The target is a ribosomal L7/L12-like protein from Actinomycetes, or possibly one domain of it. Its binding site is a mostly helical patch where a proline and several leucines lie among lysines. The binder is a 64-residue minibinder with two main helices.

Target sequence: MSSDAQDIADLRRQVQRQGELIDDLYRRLGLAGPPAPAAPTAENIPPEIADAIKAGKMPLALKLWHQRTGVSLSEAKEQIDAFARSMG

Starting binder: MTAEELRAIIREYERLRESFKRLLRRQVGEGGDEEEIEATRDLIKLASEAIRRNKRKLRRVLNA

In silico complex, binder last:
């Protein structure tokens, strides 16, 4: 694995941690959060995430959605679980 | 944020981490897909990091 790929992965994790802090600050201030990403629907979900859900690869779908949207891990899990249930 | 609120957040992340660990054991025992196993390990790491961050916040609140 090249060092660039590891650096990109590290930066993505750092950005996700910062997003969690920002959400916490919004909650503590009593503000409506920043514009929340839309919950997943059949129209807005990236194909690789939809494919992972269809294959039953829920941890992969959750990780990708969390990384893509920046929502907290708890929120991402709730959203992905709800979307998977709506698919049948 | 109050200490009680922080404890609730920590408990929720601990619960999530334990569910991911149970899933990882199943995936490894069933010879699951390598990419999915790695994703589950990453989720455990993310939950652990969230726990550490919130425990630091709790310590600051209790010491303030």
């Amino acid at each position: 694995m090249s060092s660039d790929a590891q650096d990109i992965a590290d930066l993505r994790r750092q950005v996700q941690r910062q997003g969690e802090l920002i959400d916490d600050l919004y909650r503590r201030l009593g503000l409506a959060g920043p514009p929340a990403p839309a919950a997943p629907t059949a129209e807005n979900i990236p194909p690789e995430i939809a494919d992972a859900i269809k294959a039953g690869k829920m941890p992969l779908a959750l990780k990708l959605w969390h990384q893509r949207t920046g929502v907290s891990l708890s929120e991402a899990k709730e959203q992905i679980d709800a979307f998977a249930r709506s698919m049948g | 944020m109050t200490a009680e609120e922080l404890r609730a957040i920590i408990r929720e992340y601990e619960r999530l981490r334990e569910s991911f660990k149970r899933l990882l054991r199943r995936q490894v025992g069933e010879g699951g897909d390598e990419e999915e196993i790695e994703a589950t390990r990453d989720l455990i790491k993310l939950a652990s990091e969230a726990i550490r961050r919130n425990k630091r916040k709790l310590r600051r609140v209790l010491n303030a």

At the start, the binder's first helix sets Leu16, Phe20 and Leu23 against the target's Lys77, Leu62 and Pro59, respectively. Its second helix lies along the target's Lys57, Pro59, Leu60, Leu62 and Lys63.

All structures and outcomes here are model predictions, and none comes from an experiment. Each variant is built on and compared with the best design so far, called the template. Mutations are always in the binder.

## Position 36

What does E36T do in the second helix? Computed binding goes up sharply, and this variant becomes the template. Glu36 lies against the target's Lys57, whereas Thr36 rests on its Pro59. A short side chain with a methyl group probably suits the proline ring better than a long, charged one.

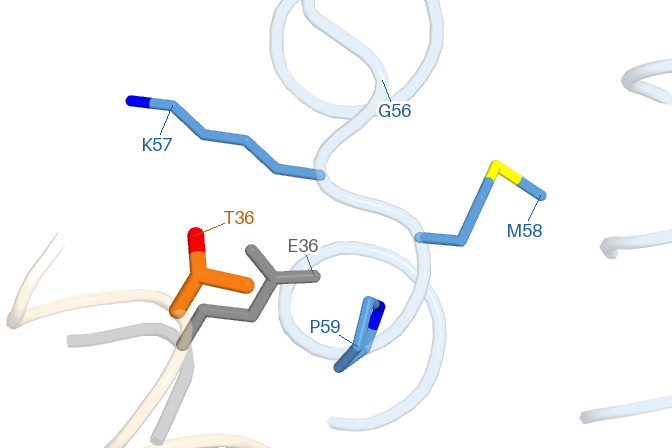
E36T near the target's Lys57 and Pro59, with the old side chain gray, the new one orange and target residues blue. These views use one predicted model apiece and draw its polar contacts as dashes; the description keeps to bonds found in a majority of the models.

## Position 43

How does L43R fare on the same helix? It comes out far behind in the prediction. Leu43 nestles against the target's Pro59, Leu62 and Lys63, but with arginine the binder cannot be placed reliably. A positive charge is likely unwelcome on a nonpolar patch beside a lysine.

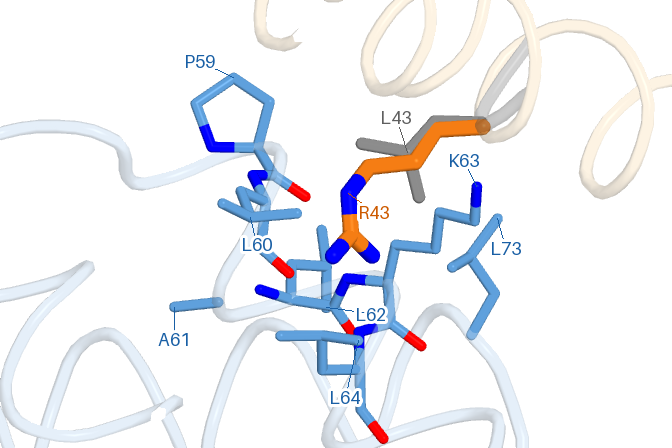
L43R overlaid on the template's pose, near the target's Pro59, Leu62 and Lys63.

## Positions 20, 23 and 46

What happens with F20H, L23A and L46T together? The set is computed to be strongly unfavorable. Phe20 covers the target's Leu62 and Leu73, while His20 only grazes Leu62. Ala23 loses a faint contact with the target's Pro59, and position 46 moves from its His66 to its Leu73. Lost hydrophobic surface may be the cause, though no one mutation can be blamed.

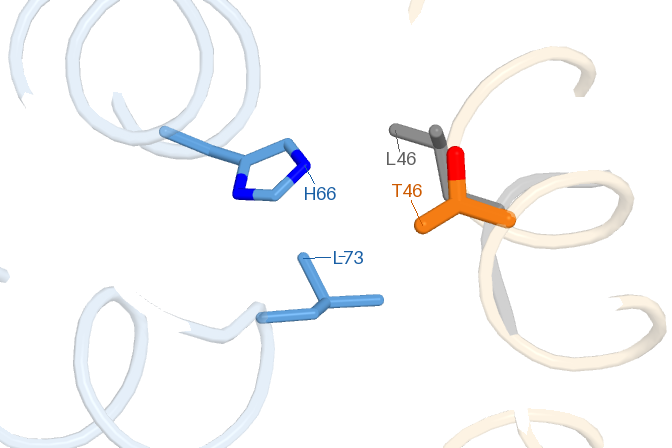
L46T with the target's His66 and Leu73.

## Position 20

And F20I, in the first helix? Computed binding drops steeply. Phenylalanine's contacts with the target's Leu62 and Leu73 give way to an uncertain binding arrangement. Isoleucine is hydrophobic too, so the ring's reach and flat shape seem to matter.

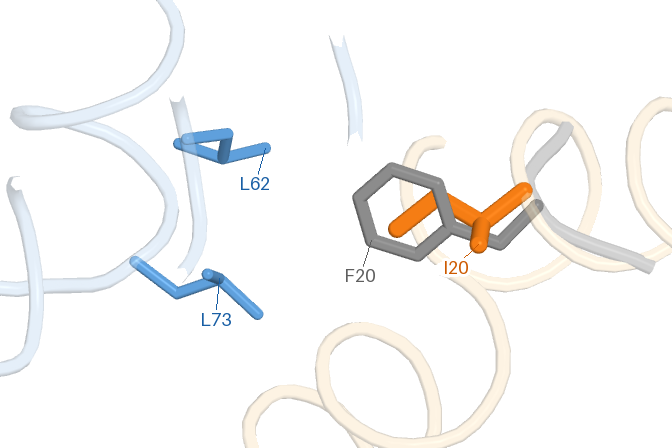
F20I overlaid on the template's pose, with the target's Leu62 and Leu73.

## Positions 46 and 47

What comes of pairing L46M with A47Q? The variant falls well behind in the prediction. In the template, Leu46 leans on the target's His66 and Ala47 brushes its Leu73. The variant has no dependable placement, and this comparison cannot separate the two mutations.

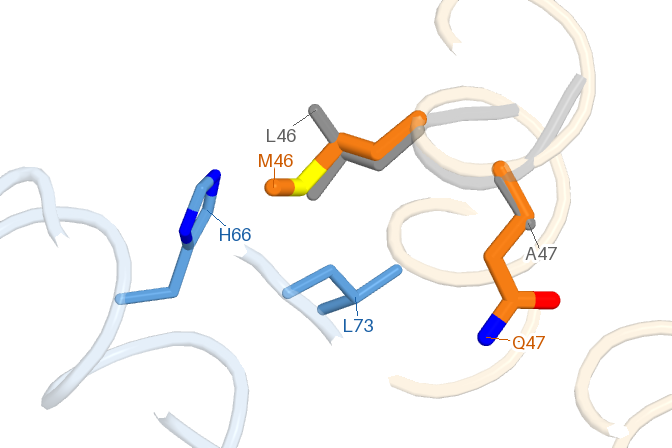
L46M and A47Q overlaid on the template's pose, with the target's His66 and Leu73.

## Positions 35, 43 and 46

How do E35R, L43M and L46I work together? They are computed to be highly unfavorable. The original side chains touch the target at Leu60, around Leu62 and at His66, respectively, and the new contacts cannot be read with confidence. Reversing a charge near the target's lysines could hurt, as could reshaping either leucine.

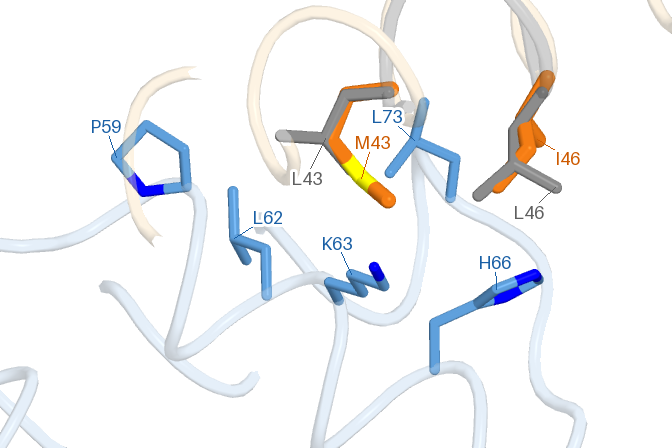
L43M and L46I with the target's Pro59, Leu62, Lys63, His66 and Leu73.

## Positions 1 and 57

What about M1A and K57L, near the binder's two ends? Computed binding goes down a long way. The binder's Met1 and Lys57 only skim the target's Arg27 and Asp23, respectively, yet the variant's position becomes uncertain. Such faint contacts do not explain so large a loss.

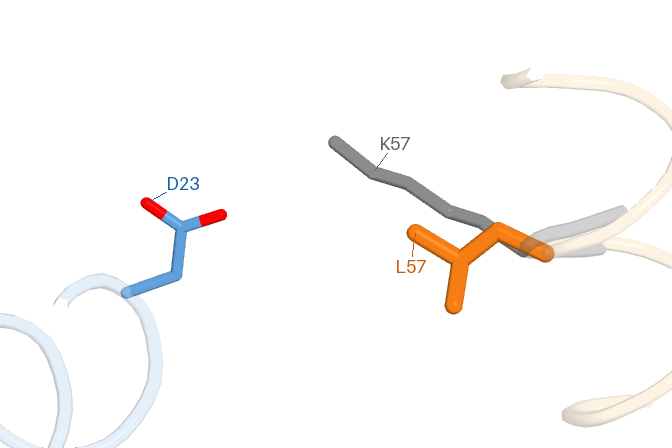
K57L overlaid on the template's pose, with the target's Asp23.

## Position 23

Does L23M make a difference in the first helix? Computed binding stays about level, and the template is unchanged. Methionine, like leucine, just reaches the target's Pro59, so this edge position seems to accept either. The binder's Glu12 gains a hydrogen bond to the target's Ser74, and Leu16 also meets that serine, without evident benefit.

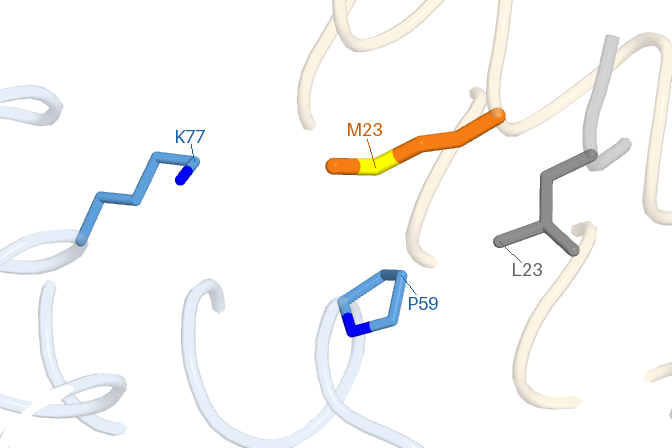
L23M with the target's Pro59 and Lys77.

## Positions 23, 39 and 46

Where do L23N, A39T and L46Y leave the design? Far behind in the prediction. The template's Leu23 grazes the target's Pro59, Ala39 sits on Pro59 and Leu60, and Leu46 meets His66. No trustworthy arrangement emerges for the variant. Threonine or tyrosine may crowd the interface, but neither is tested alone.

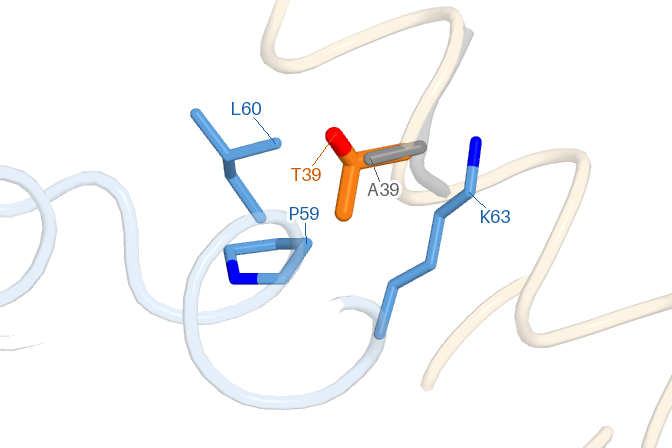
A39T overlaid on the template's pose, with the target's Pro59, Leu60 and Lys63.

## Position 40

What is the effect of T40V in the second helix? It is computed to be very unfavorable. Thr40 hardly reaches the target's Pro59, while valine, with a methyl in place of the hydroxyl, presses against it. The contacts do not account for the result, a reminder that closer packing need not help.

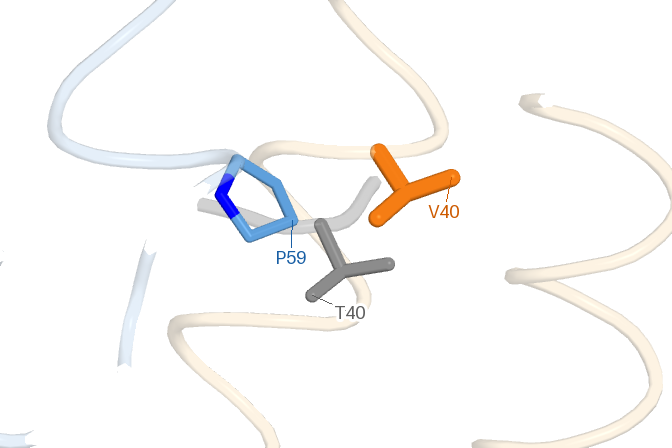
T40V with the target's Pro59.

## Positions 27 and 50

How do Q27M and A50E fare, one on each helix? The pair comes out ahead in the prediction and joins Thr36 in the new template. Position 27 loses its light touch on the target's Pro59, and position 50 has no consistent contact before or after. Elsewhere, the binder's Asp33 and Thr36 settle against the target's Lys57, and Ala39 trades Pro59 for Lys63. The benefit may be indirect, and neither mutation can claim it alone.

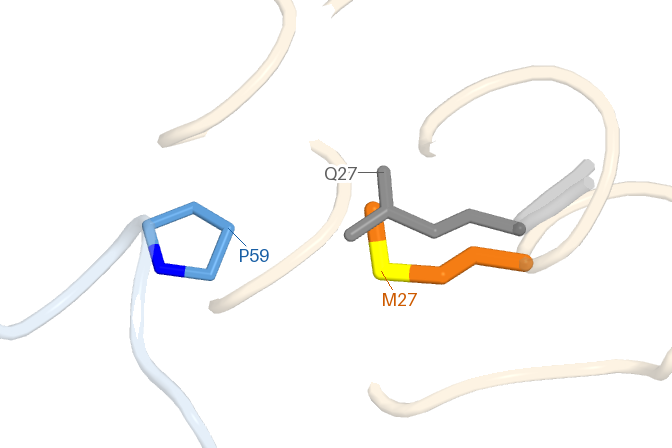
Q27M with the target's Pro59.

## Positions 46 and 47 revisited

What do L46M and A47Q do on this template? Computed binding again falls sharply. Here Leu46 lightly touches the target's His66 and Leu73, and Ala47 its Leu73. With both mutations, the placement is once more unreliable.

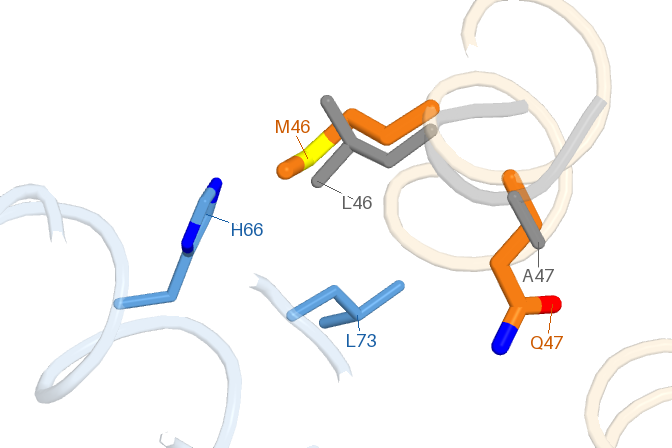
A47Q and L46M overlaid on the template's pose, with the target's His66 and Leu73.

## Position 43 revisited

And L43R in this background? It remains strongly unfavorable in the computation. Leucine's fit against the target's Pro59, Leu62 and Lys63 is replaced by no clear arrangement, reinforcing the inference that this spot needs a nonpolar side chain.

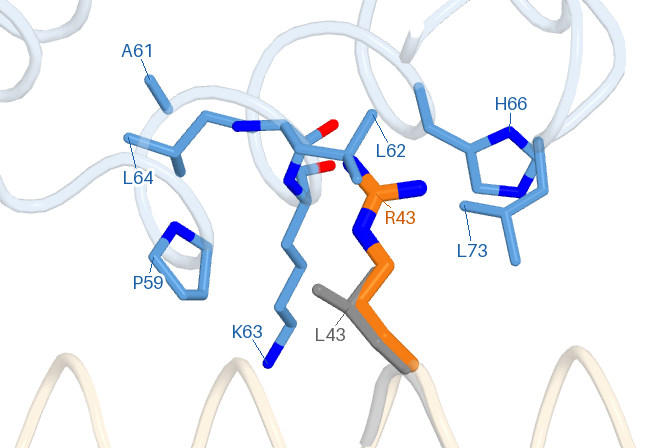
L43R overlaid on the template's pose, near the target's Pro59, Leu62 and Lys63.

## Position 47

What does A47Q do by itself? It lands far behind in the prediction. Ala47 only brushes the target's Leu73, but with glutamine the model cannot settle where the binder sits. There may be no room for a longer, polar side chain. This mutation alone could account for both setbacks with L46M.

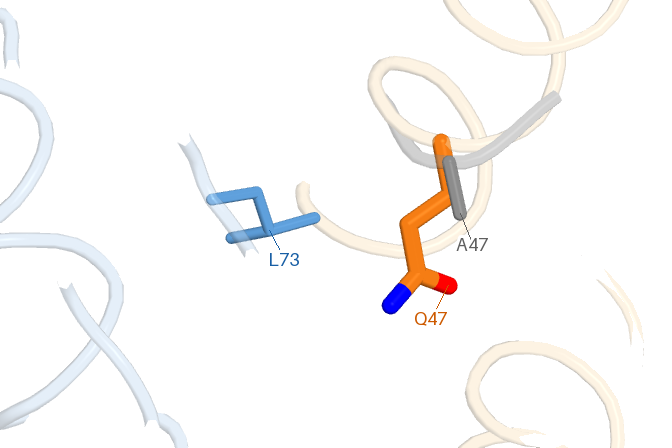
A47Q overlaid on the template's pose, with the target's Leu73.

## Position 46

And L46M by itself? It is computed to be roughly neutral, so the template stays. Leucine skims the target's His66 and Leu73, whereas the flexible methionine lies against its Lys63 and Leu73. The fuller contact brings no clear gain.

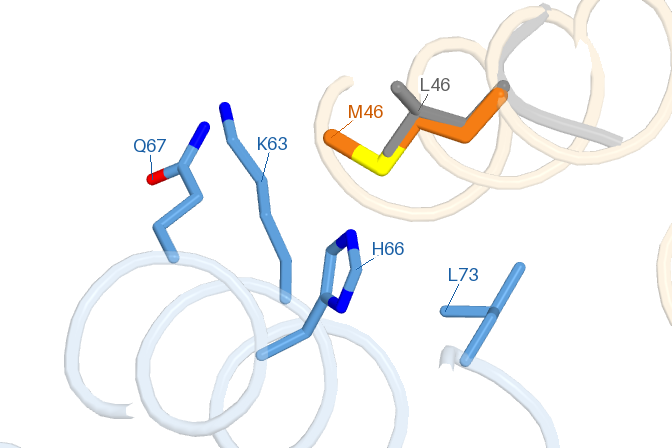
L46M with the target's Lys63, His66, Gln67 and Leu73, the old binder overlaid on the new pose.

## Positions 29 and 47

What follows when G29A accompanies A47Q? Computed binding goes down heavily. Gly29, at the end of the first helix, has no regular target contact, Ala47 grazes the target's Leu73, and the variant's placement is doubtful. Since A47Q suffices for such a loss, little can be said about G29A.

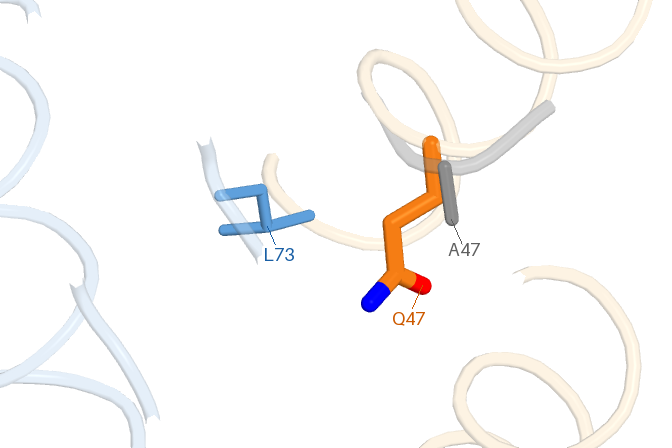
A47Q overlaid on the template's pose, with the target's Leu73.

## Positions 46, 47 and 49

How does E49K combine with L46M and A47Q? The trio trails by a wide margin in the prediction. Glu49 makes no lasting contact, while positions 46 and 47 start out near the target's His66 and Leu73. As in every variant carrying Gln47, no convincing complex emerges, making glutamine the likeliest cause.

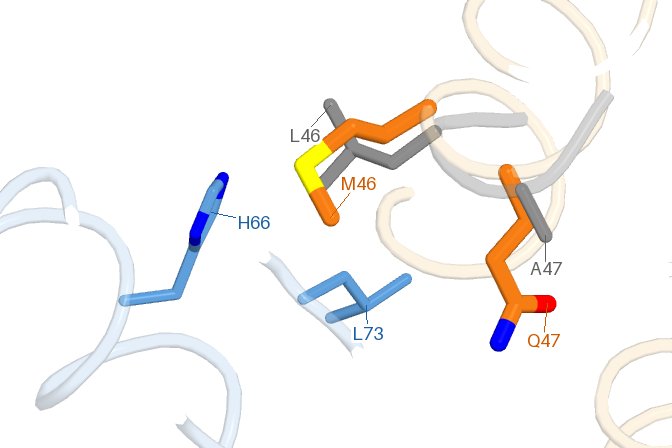
L46M and A47Q overlaid on the template's pose, with the target's His66 and Leu73.

## Positions 2, 13 and 46

What results from T2S, Y13A and L46M? Computed binding goes up, and all three are kept. Position 2 stays clear of the target, Ala13 gives up tyrosine's contact with the target's Ser74, and Met46 now lies against its Lys63 and Gln67.

The binder's Glu35 gains a salt bridge to the target's Lys57, Glu50 reaches Ser72 and Ala39 returns to Pro59, while Leu23, Asp33 and Thr36 lose some packing. L46M alone is neutral, so the gain seems to need at least one of the other mutations. Removing the bulky tyrosine may let the binder resettle.

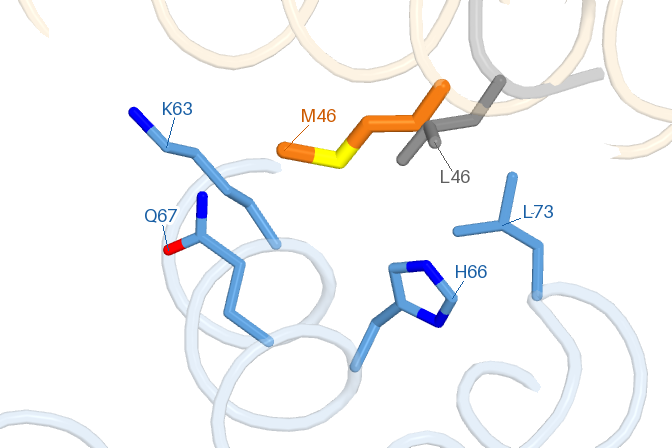
L46M with the target's Lys63, His66, Gln67 and Leu73.

## What this target wants

The best design carries T2S, Y13A, Q27M, E36T, L46M and A50E. It comes out far ahead of the start in the prediction, with a confidently modelled interface.

Final binder: MSAEELRAIIREAERLRESFKRLLRRMVGEGGDEETIEATRDLIKMASEEIRRNKRKLRRVLNA

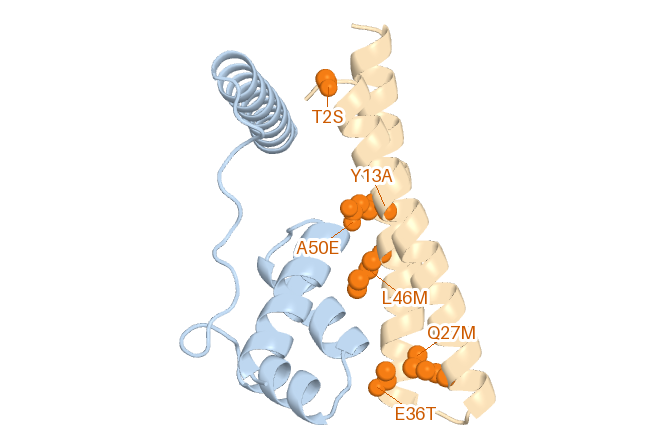
The final complex, with the target pale blue, the binder pale orange and side chains that differ from the start as orange spheres.

The predictions favor a hydrophobic center: the binder's aromatic Phe20 on the target's Leu62, Leu43 on Pro59, Leu62 and Lys63, and Leu16 on Leu73, Ser74 and Lys77. Small side chains suit the target's Pro59, with Thr36 the only isolated gain and Ala39 also covering Leu60. Position 46 accepts leucine or methionine.

Acidic binder residues line the rim. Asp33 and Glu35 form salt bridges with the target's Lys57, Asp42 forms one with Lys63, and Glu50 meets Ser72 and hydrogen bonds to the backbone of Leu73, though none of these is tested alone.

The predictions favor keeping the binder's Phe20, Thr40, Leu43 and Ala47, and avoiding isoleucine at 20, valine at 40, arginine at 43 and glutamine at 47.